# Editing a minibinder against a cytidyltransferase-like protein

The target, a cytidyltransferase-like domain-containing protein from the Terrabacteria group: MKGDIMKVYKTGYIAGVFDLFHIGHLNLIRKAKERSEYLIVGVLSDELVLHFKNKAPYIPFQERLEIVKAIKYVDKAVPVTFDNIDKLDAWNLYRYDCLFSGDDYVNNESWIRDKKKLKRLGSDIQYFPYTKSTSSTQIKEAMNRG

The starting binder, 70 residues long: SESVAEMLKKVEEEMLIIMKSLKDPSPKVIKRLLRLLIFIKKSLEKNDDDFDDDDDDDDDDDDDFFILKI

The site included target Leu20, Phe21, Ile23 and Leu26, a helix carrying Glu63, Ile67 and Ala70, and another carrying Ile139 and Met143. The binder laid two helices and their connecting loop across these, while its aspartate-rich tail reached toward target Phe52 and Tyr105.

Nothing was measured in a lab: structures and outcomes alike came from computer prediction. Each mutant was made from, and compared with, the best design so far, called the incumbent. All edits were to the binder.

## Mutant 1

Leu22→Gln + Lys28→Phe + Asp60→Gln was predicted to be very harmful. Loop residue Leu22 had rested on target Ala70, Lys28 in helix 2 had formed a salt bridge with target Glu66, and tail residue Asp60 had hydrogen-bonded to target Asn144. The mutant could not be placed reliably, so its contacts offered no explanation.

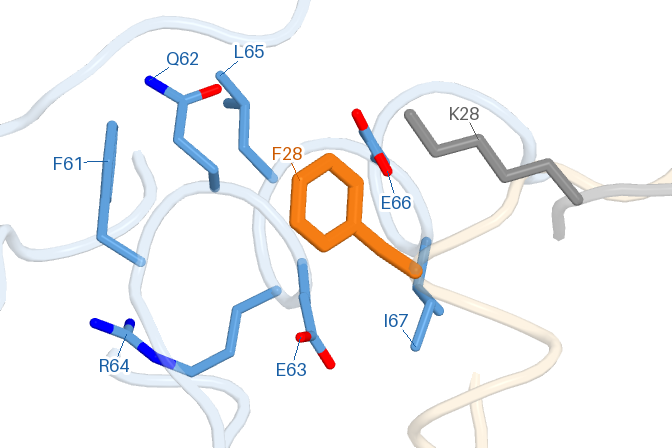
Lys28→Phe laid onto the earlier pose near target Glu63 and Glu66, with the old side chain gray, the new one orange and target residues blue. Here and below, any dashes link polar atoms that lie close in one sampled model; only those that persist from model to model count as bonds in the text.

## Mutant 2

Lys20→Tyr + Asp63→Asn + Leu68→Val + Lys69→Arg was predicted to be harmless, but no gain. Removing the tail's charge at 63 ended salt bridges with target Lys53 and Lys140, along with a close approach to like-charged target Asp19, perhaps an even trade. The other new side chains only grazed the target.

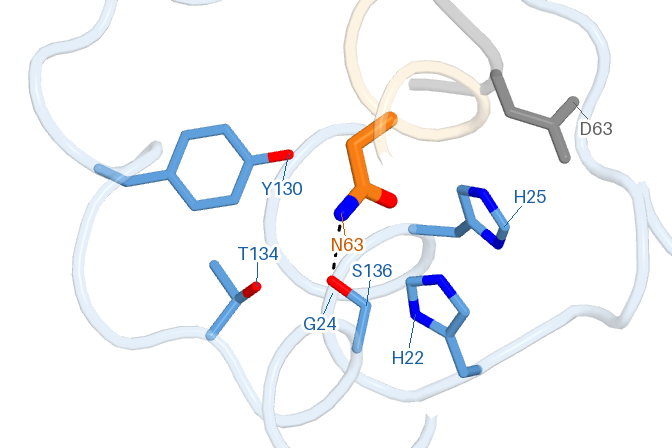
Asp63→Asn near target His22, His25 and Tyr130.

## Mutant 3

The prediction for Glu14→Lys + Asp61→Ser + Asp64→Ser + Leu68→Gly was harmful. In helix 1, Lys14 still met target Ile23 but lost glutamate's hydrogen bond to target Ser135. The edited tail positions made little contact before or after. The binder shifted, and no single cause stood out.

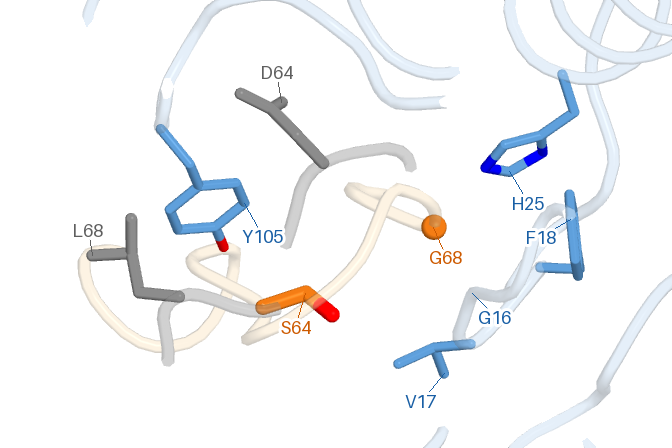
Asp64→Ser + Leu68→Gly near target Val17, His25 and Tyr105.

## Mutant 4

Glu14→Gln + Asp64→Glu + Phe65→Gln came out neutral in the prediction. The binder shifted, Glu64 reached target Ile85, and position 65 left its nonpolar seat on target Ile14 and Leu28. Gln14 also lacked the bond to target Ser135, so that loss alone probably did not explain mutant 3.

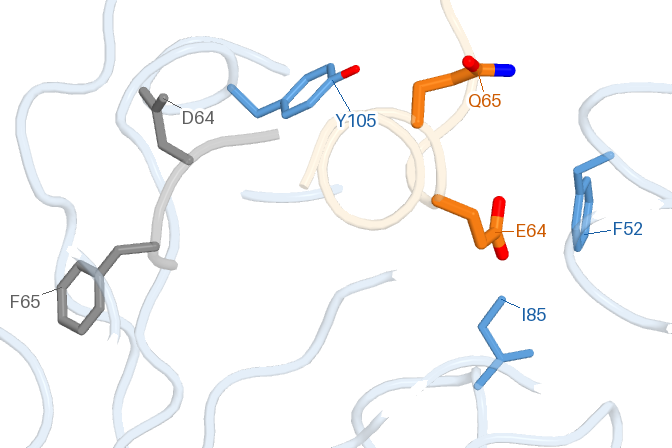
Phe65→Gln + Asp64→Glu near target Phe52, Ile85 and Tyr105.

## Mutant 5

Met7→Leu + Arg32→Leu + Phe39→Ile + Ser43→Ile was predicted to be helpful, and became the incumbent. In helix 1, Leu7 met target Gln138, where methionine had made no lasting contact. In helix 2, Leu32 gave up arginine's salt bridges to target Glu63 and Glu66, instead lying against those residues and Ile67.

Ile39 kept target Leu20 but released Tyr58 and Met143, both of which Ile43 covered. The binder shifted, and its Lys28 lost its salt bridge too. Burying nonpolar surface may have outweighed the charge pairs, which water weakens when they are exposed, though no edit was isolated.

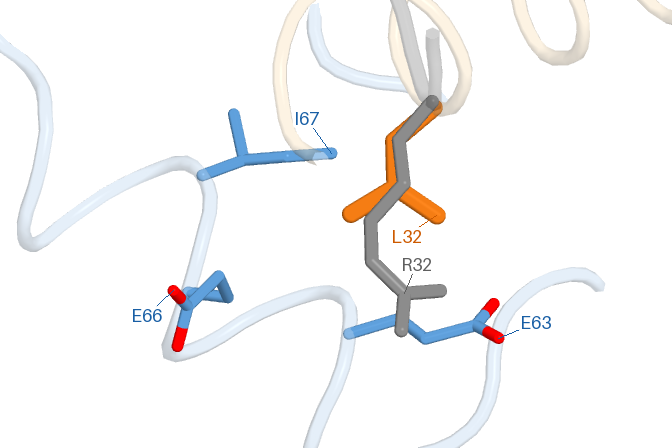
Arg32→Leu beside target Glu63, Glu66 and Ile67.

## Mutant 6

Val11→Pro + Glu14→Ile + Ile39→Val was predicted to be severely harmful. Pro11 lost a faint contact with target Ile139, Ile14 only brushed target Ile23, and Val39 moved from target Leu20 to Ile59. As the binder shifted, its Leu44 and Asn47 let go of target Ile139 and Ala142. Proline cannot donate a backbone hydrogen bond and may have distorted helix 1.

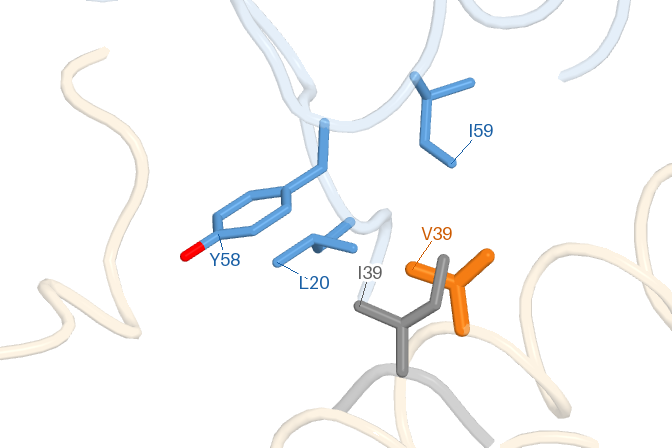
Ile39→Val near target Leu20, Tyr58 and Ile59.

## Mutant 7

Ser21→Asn + Leu36→Thr + Ile38→Lys proved helpful in the prediction and was carried forward as the incumbent. At the end of helix 1, Asn21 kept serine's contact with target Leu26 and its backbone bond to target Lys72. Its longer side chain, whose amide both donates and accepts, added hydrogen bonds to target Lys72 and Tyr73.

In helix 2, Thr36 retained target Leu20 but gave up Phe21, Ile59 and Ile67, and position 38 stayed off the interface. The new bonds were a plausible source of the gain, though all the edits shared the credit.

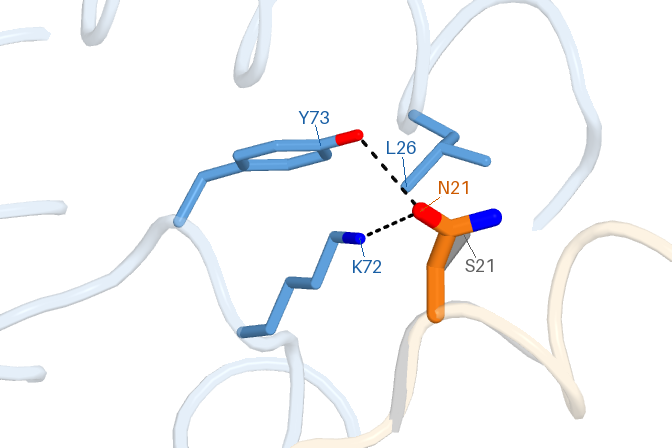
Ser21→Asn beside target Leu26, Lys72 and Tyr73.

## Mutant 8

Leu44→Ile + Asp63→Ala + Phe65→Leu + Lys69→Leu was predicted to be neutral. Ile44, in helix 2, withdrew from target Gln138 and Ile139. In the tail, Ala63 lost a backbone bond to target Val17, Leu65 left target Ile14 and Leu28, and Leu69 skimmed target Tyr105. These lost contacts apparently mattered little.

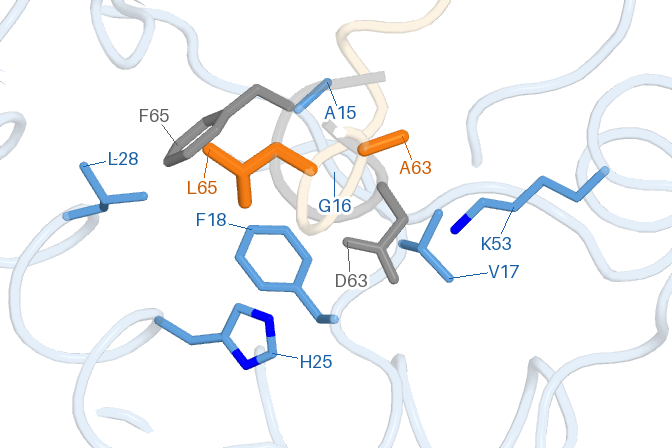
Phe65→Leu + Asp63→Ala near target Val17, Leu28 and Lys53.

## Mutant 9

Glu2→Gln + Glu14→Trp + Leu32→Pro + Asp64→Glu made no real predicted difference. Near the N-terminus, Gln2 hydrogen-bonded to target Ser135, while Trp14 lost its own bond there but spread across target Ile23, Ser136 and Ile139. Pro32 still met target Glu63 and Ile67, and Glu64 lost a bond to target His25. Gains and losses may have balanced in the shifted pose.

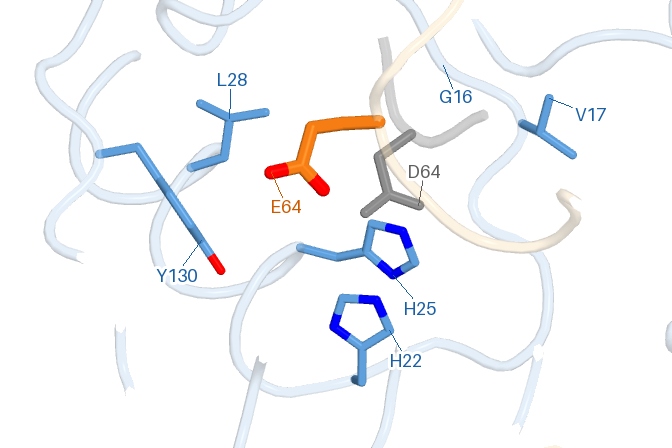
Asp64→Glu near target Val17, His25 and Tyr130.

## Mutant 10

Glu2→Asp + Leu7→Val + Asp63→Asn + Phe65→Leu was predicted to be harmless, without helping. Asp2 remained peripheral, and the shorter Val7 kept target Gln138 but not Ser135. The tail changed partners, with Asn63 bonding to target Asp104 and Leu65 meeting target Ala15, suggesting that it had several comparable arrangements.

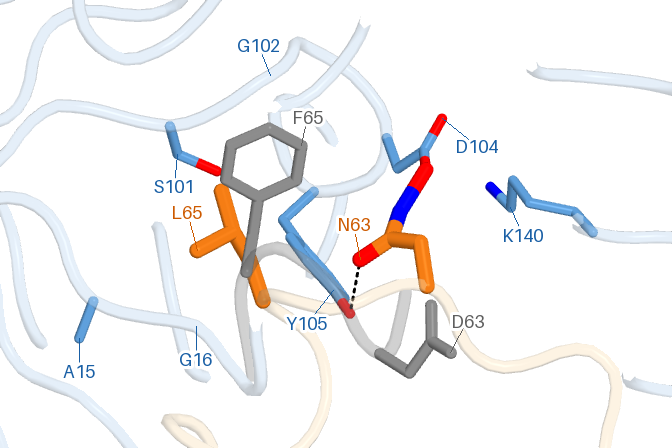
Phe65→Leu + Asp63→Asn near target Ala15, Asp104 and Tyr105.

## Mutant 11

Ile18→Leu + Lys23→Leu + Thr36→Arg + Ile40→Phe was predicted to do great harm. In helix 1, Leu18 kept isoleucine's partners, target Phe21, His22, Ile23 and Leu26. In the loop, Leu23 could not replace lysine's hydrogen bonds to the backbone of target Lys69 and Val74.

Arg36 reached target Phe21 and Phe40 reached target Ser136, but the binder shifted and its Leu7 detached. Crowding around target Leu20, which both larger residues touched, may have compounded the lost bonds.

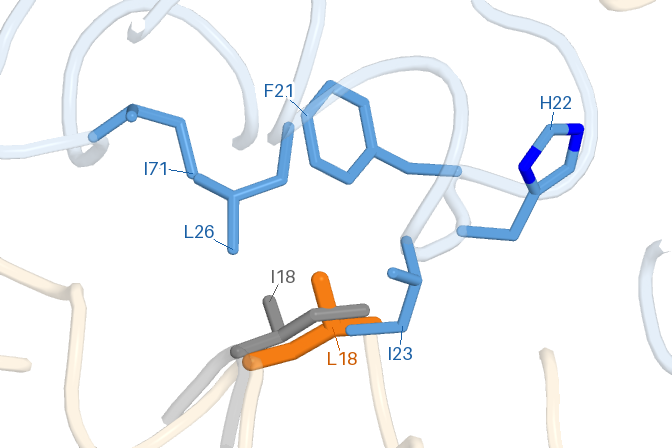
Ile18→Leu among target Phe21, His22, Ile23 and Leu26.

## Mutant 12

The predicted effect of Glu14→Asp + Asp60→Arg + Asp63→Asn + Leu68→Val was negligible. The shorter Asp14 preserved the contacts with target Ile23 and Ser135. Position 60 made no lasting contact with either charge, Asn63 lost the backbone bond to target Val17, and Val68 settled against target Ile85.

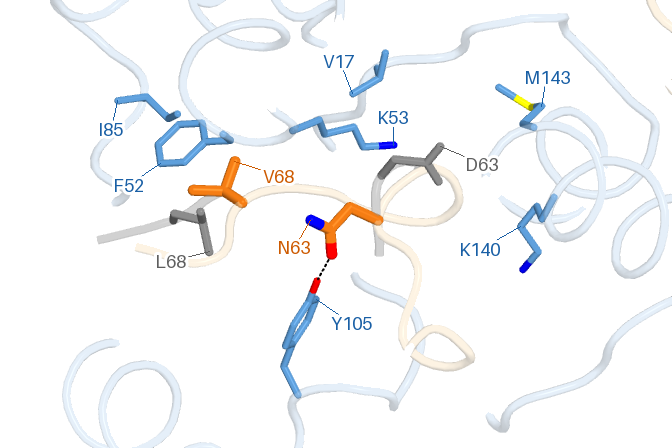
Asp63→Asn + Leu68→Val near target Val17, Lys53 and Ile85.

## Mutant 13

Leu32→Glu + Asn47→Leu + Asp62→Lys was predicted to be neutral. Glu32 still lay against target Glu63 and Ile67, despite the like charge of the former, so leucine did not seem essential there. In helix 2, Leu47 stayed against target Arg145 without asparagine's hydrogen bond. In the tail, Lys62 lost only glancing contacts.

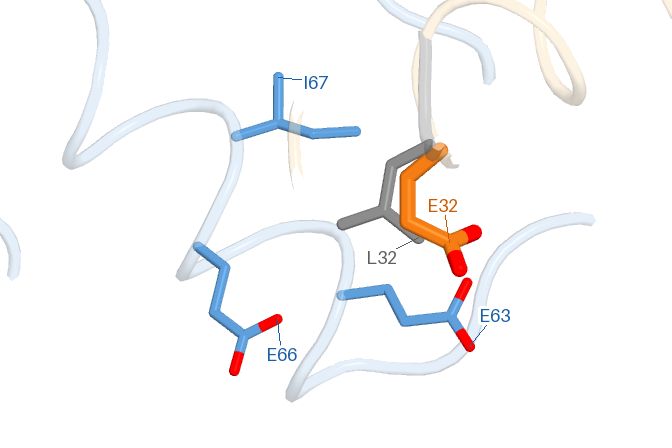
Leu32→Glu beside target Glu63, Glu66 and Ile67.

## Mutant 14

For Leu7→Ile + Ile18→Phe + Asp63→Glu, the prediction was strongly harmful. Ile7 kept only target Gln138, and Glu63 disengaged. Phe18 traded target His22 and Ile23 for Ile67 and Ile71, while the binder shifted and its Lys23 lost the bond to target Lys69. Similar losses at 7 and 63 had been tolerated, making the bulky ring the likeliest cause.

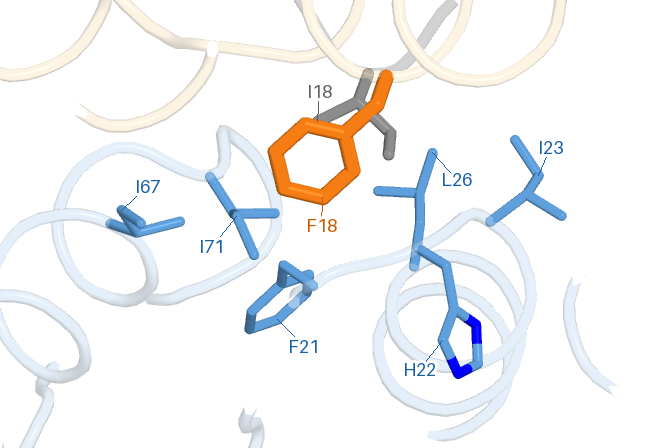
Ile18→Phe among target Phe21, Leu26, Ile67 and Ile71.

## Mutant 15

Glu2→Arg + Lys23→Arg + Asp60→Asn was predicted to be harmless, though no improvement. Arg23 preserved lysine's bonds to the backbone of target Lys69 and Val74 and added one to target Lys72. This fitted a need for a long hydrogen-bond donor facing backbone carbonyls. Neither Arg2 nor Asn60 held the target.

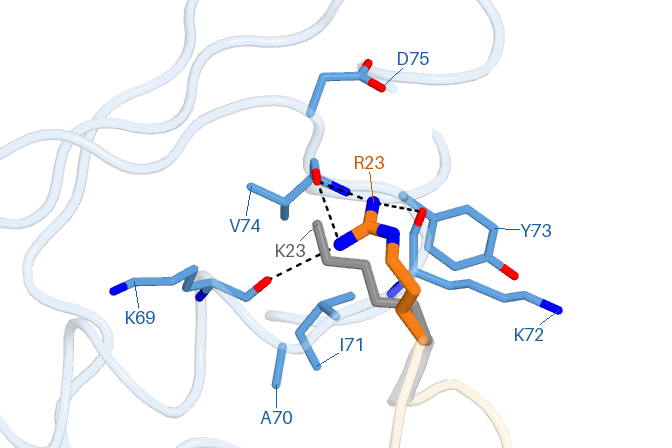
Lys23→Arg beside target Lys69, Lys72 and Val74.

## Mutant 16

Ile18→Thr + Asp64→Ile + Ile67→His left the prediction essentially unchanged. Thr18 kept only target Phe21, suggesting that this position tolerated shrinking better than enlargement. In the tail, Ile64 swapped a bond to target His25 for contact with target Leu28, and His67 left target Ala15, Lys87 and Trp111.

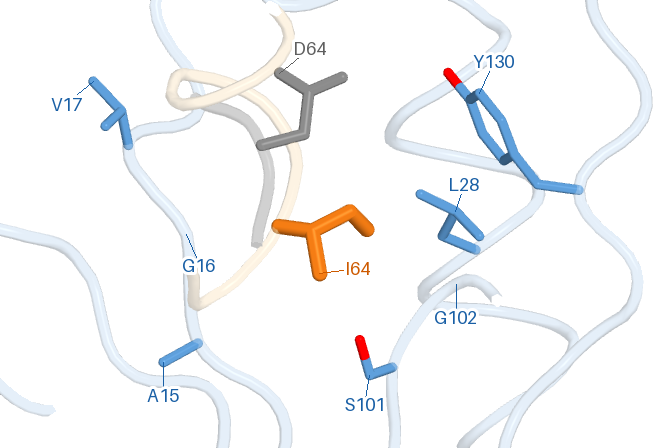
Asp64→Ile near target Val17, Leu28 and Tyr130.

## The final design

Mutant 7 was the best overall, with a confidently modelled interface predicted to be far better than the starting one. It carried Met7→Leu + Ser21→Asn + Arg32→Leu + Leu36→Thr + Ile38→Lys + Phe39→Ile + Ser43→Ile.

Its sequence: SESVAELLKKVEEEMLIIMKNLKDPSPKVIKLLLRTLKIIKKILEKNDDDFDDDDDDDDDDDDDFFILKI

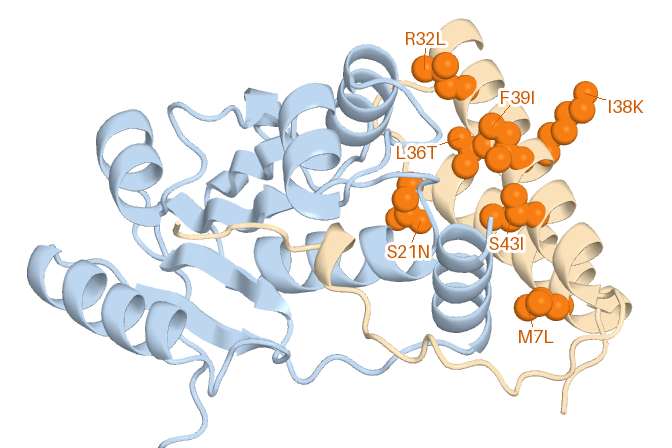
The whole final complex, with the target pale blue, the binder pale orange and side chains that differ from the start as orange spheres.

## What this target wants

The predictions favored medium-sized, mostly nonpolar side chains along the binder's helices: Ile18 against target Phe21 and Ile23, Thr36, Ile39 and Ile40 around target Leu20, and Ile43 over target Tyr58 and Met143. Leu7 and Leu32 belonged to a helpful set, but both could be replaced.

Near the connecting loop, they favored hydrogen bonding: asparagine at binder position 21 for target Lys72 and Tyr73, and lysine or arginine at 23 for the nearby target backbone. The tail accepted many edits without predicted benefit.

Since edits always came in groups, the warnings are inferences. The predictions argued against proline at binder position 11, an aromatic ring at 18, removing the donor at 23, enlarging 36 and 40 together, and the combined changes to 22, 28 and 60 in mutant 1.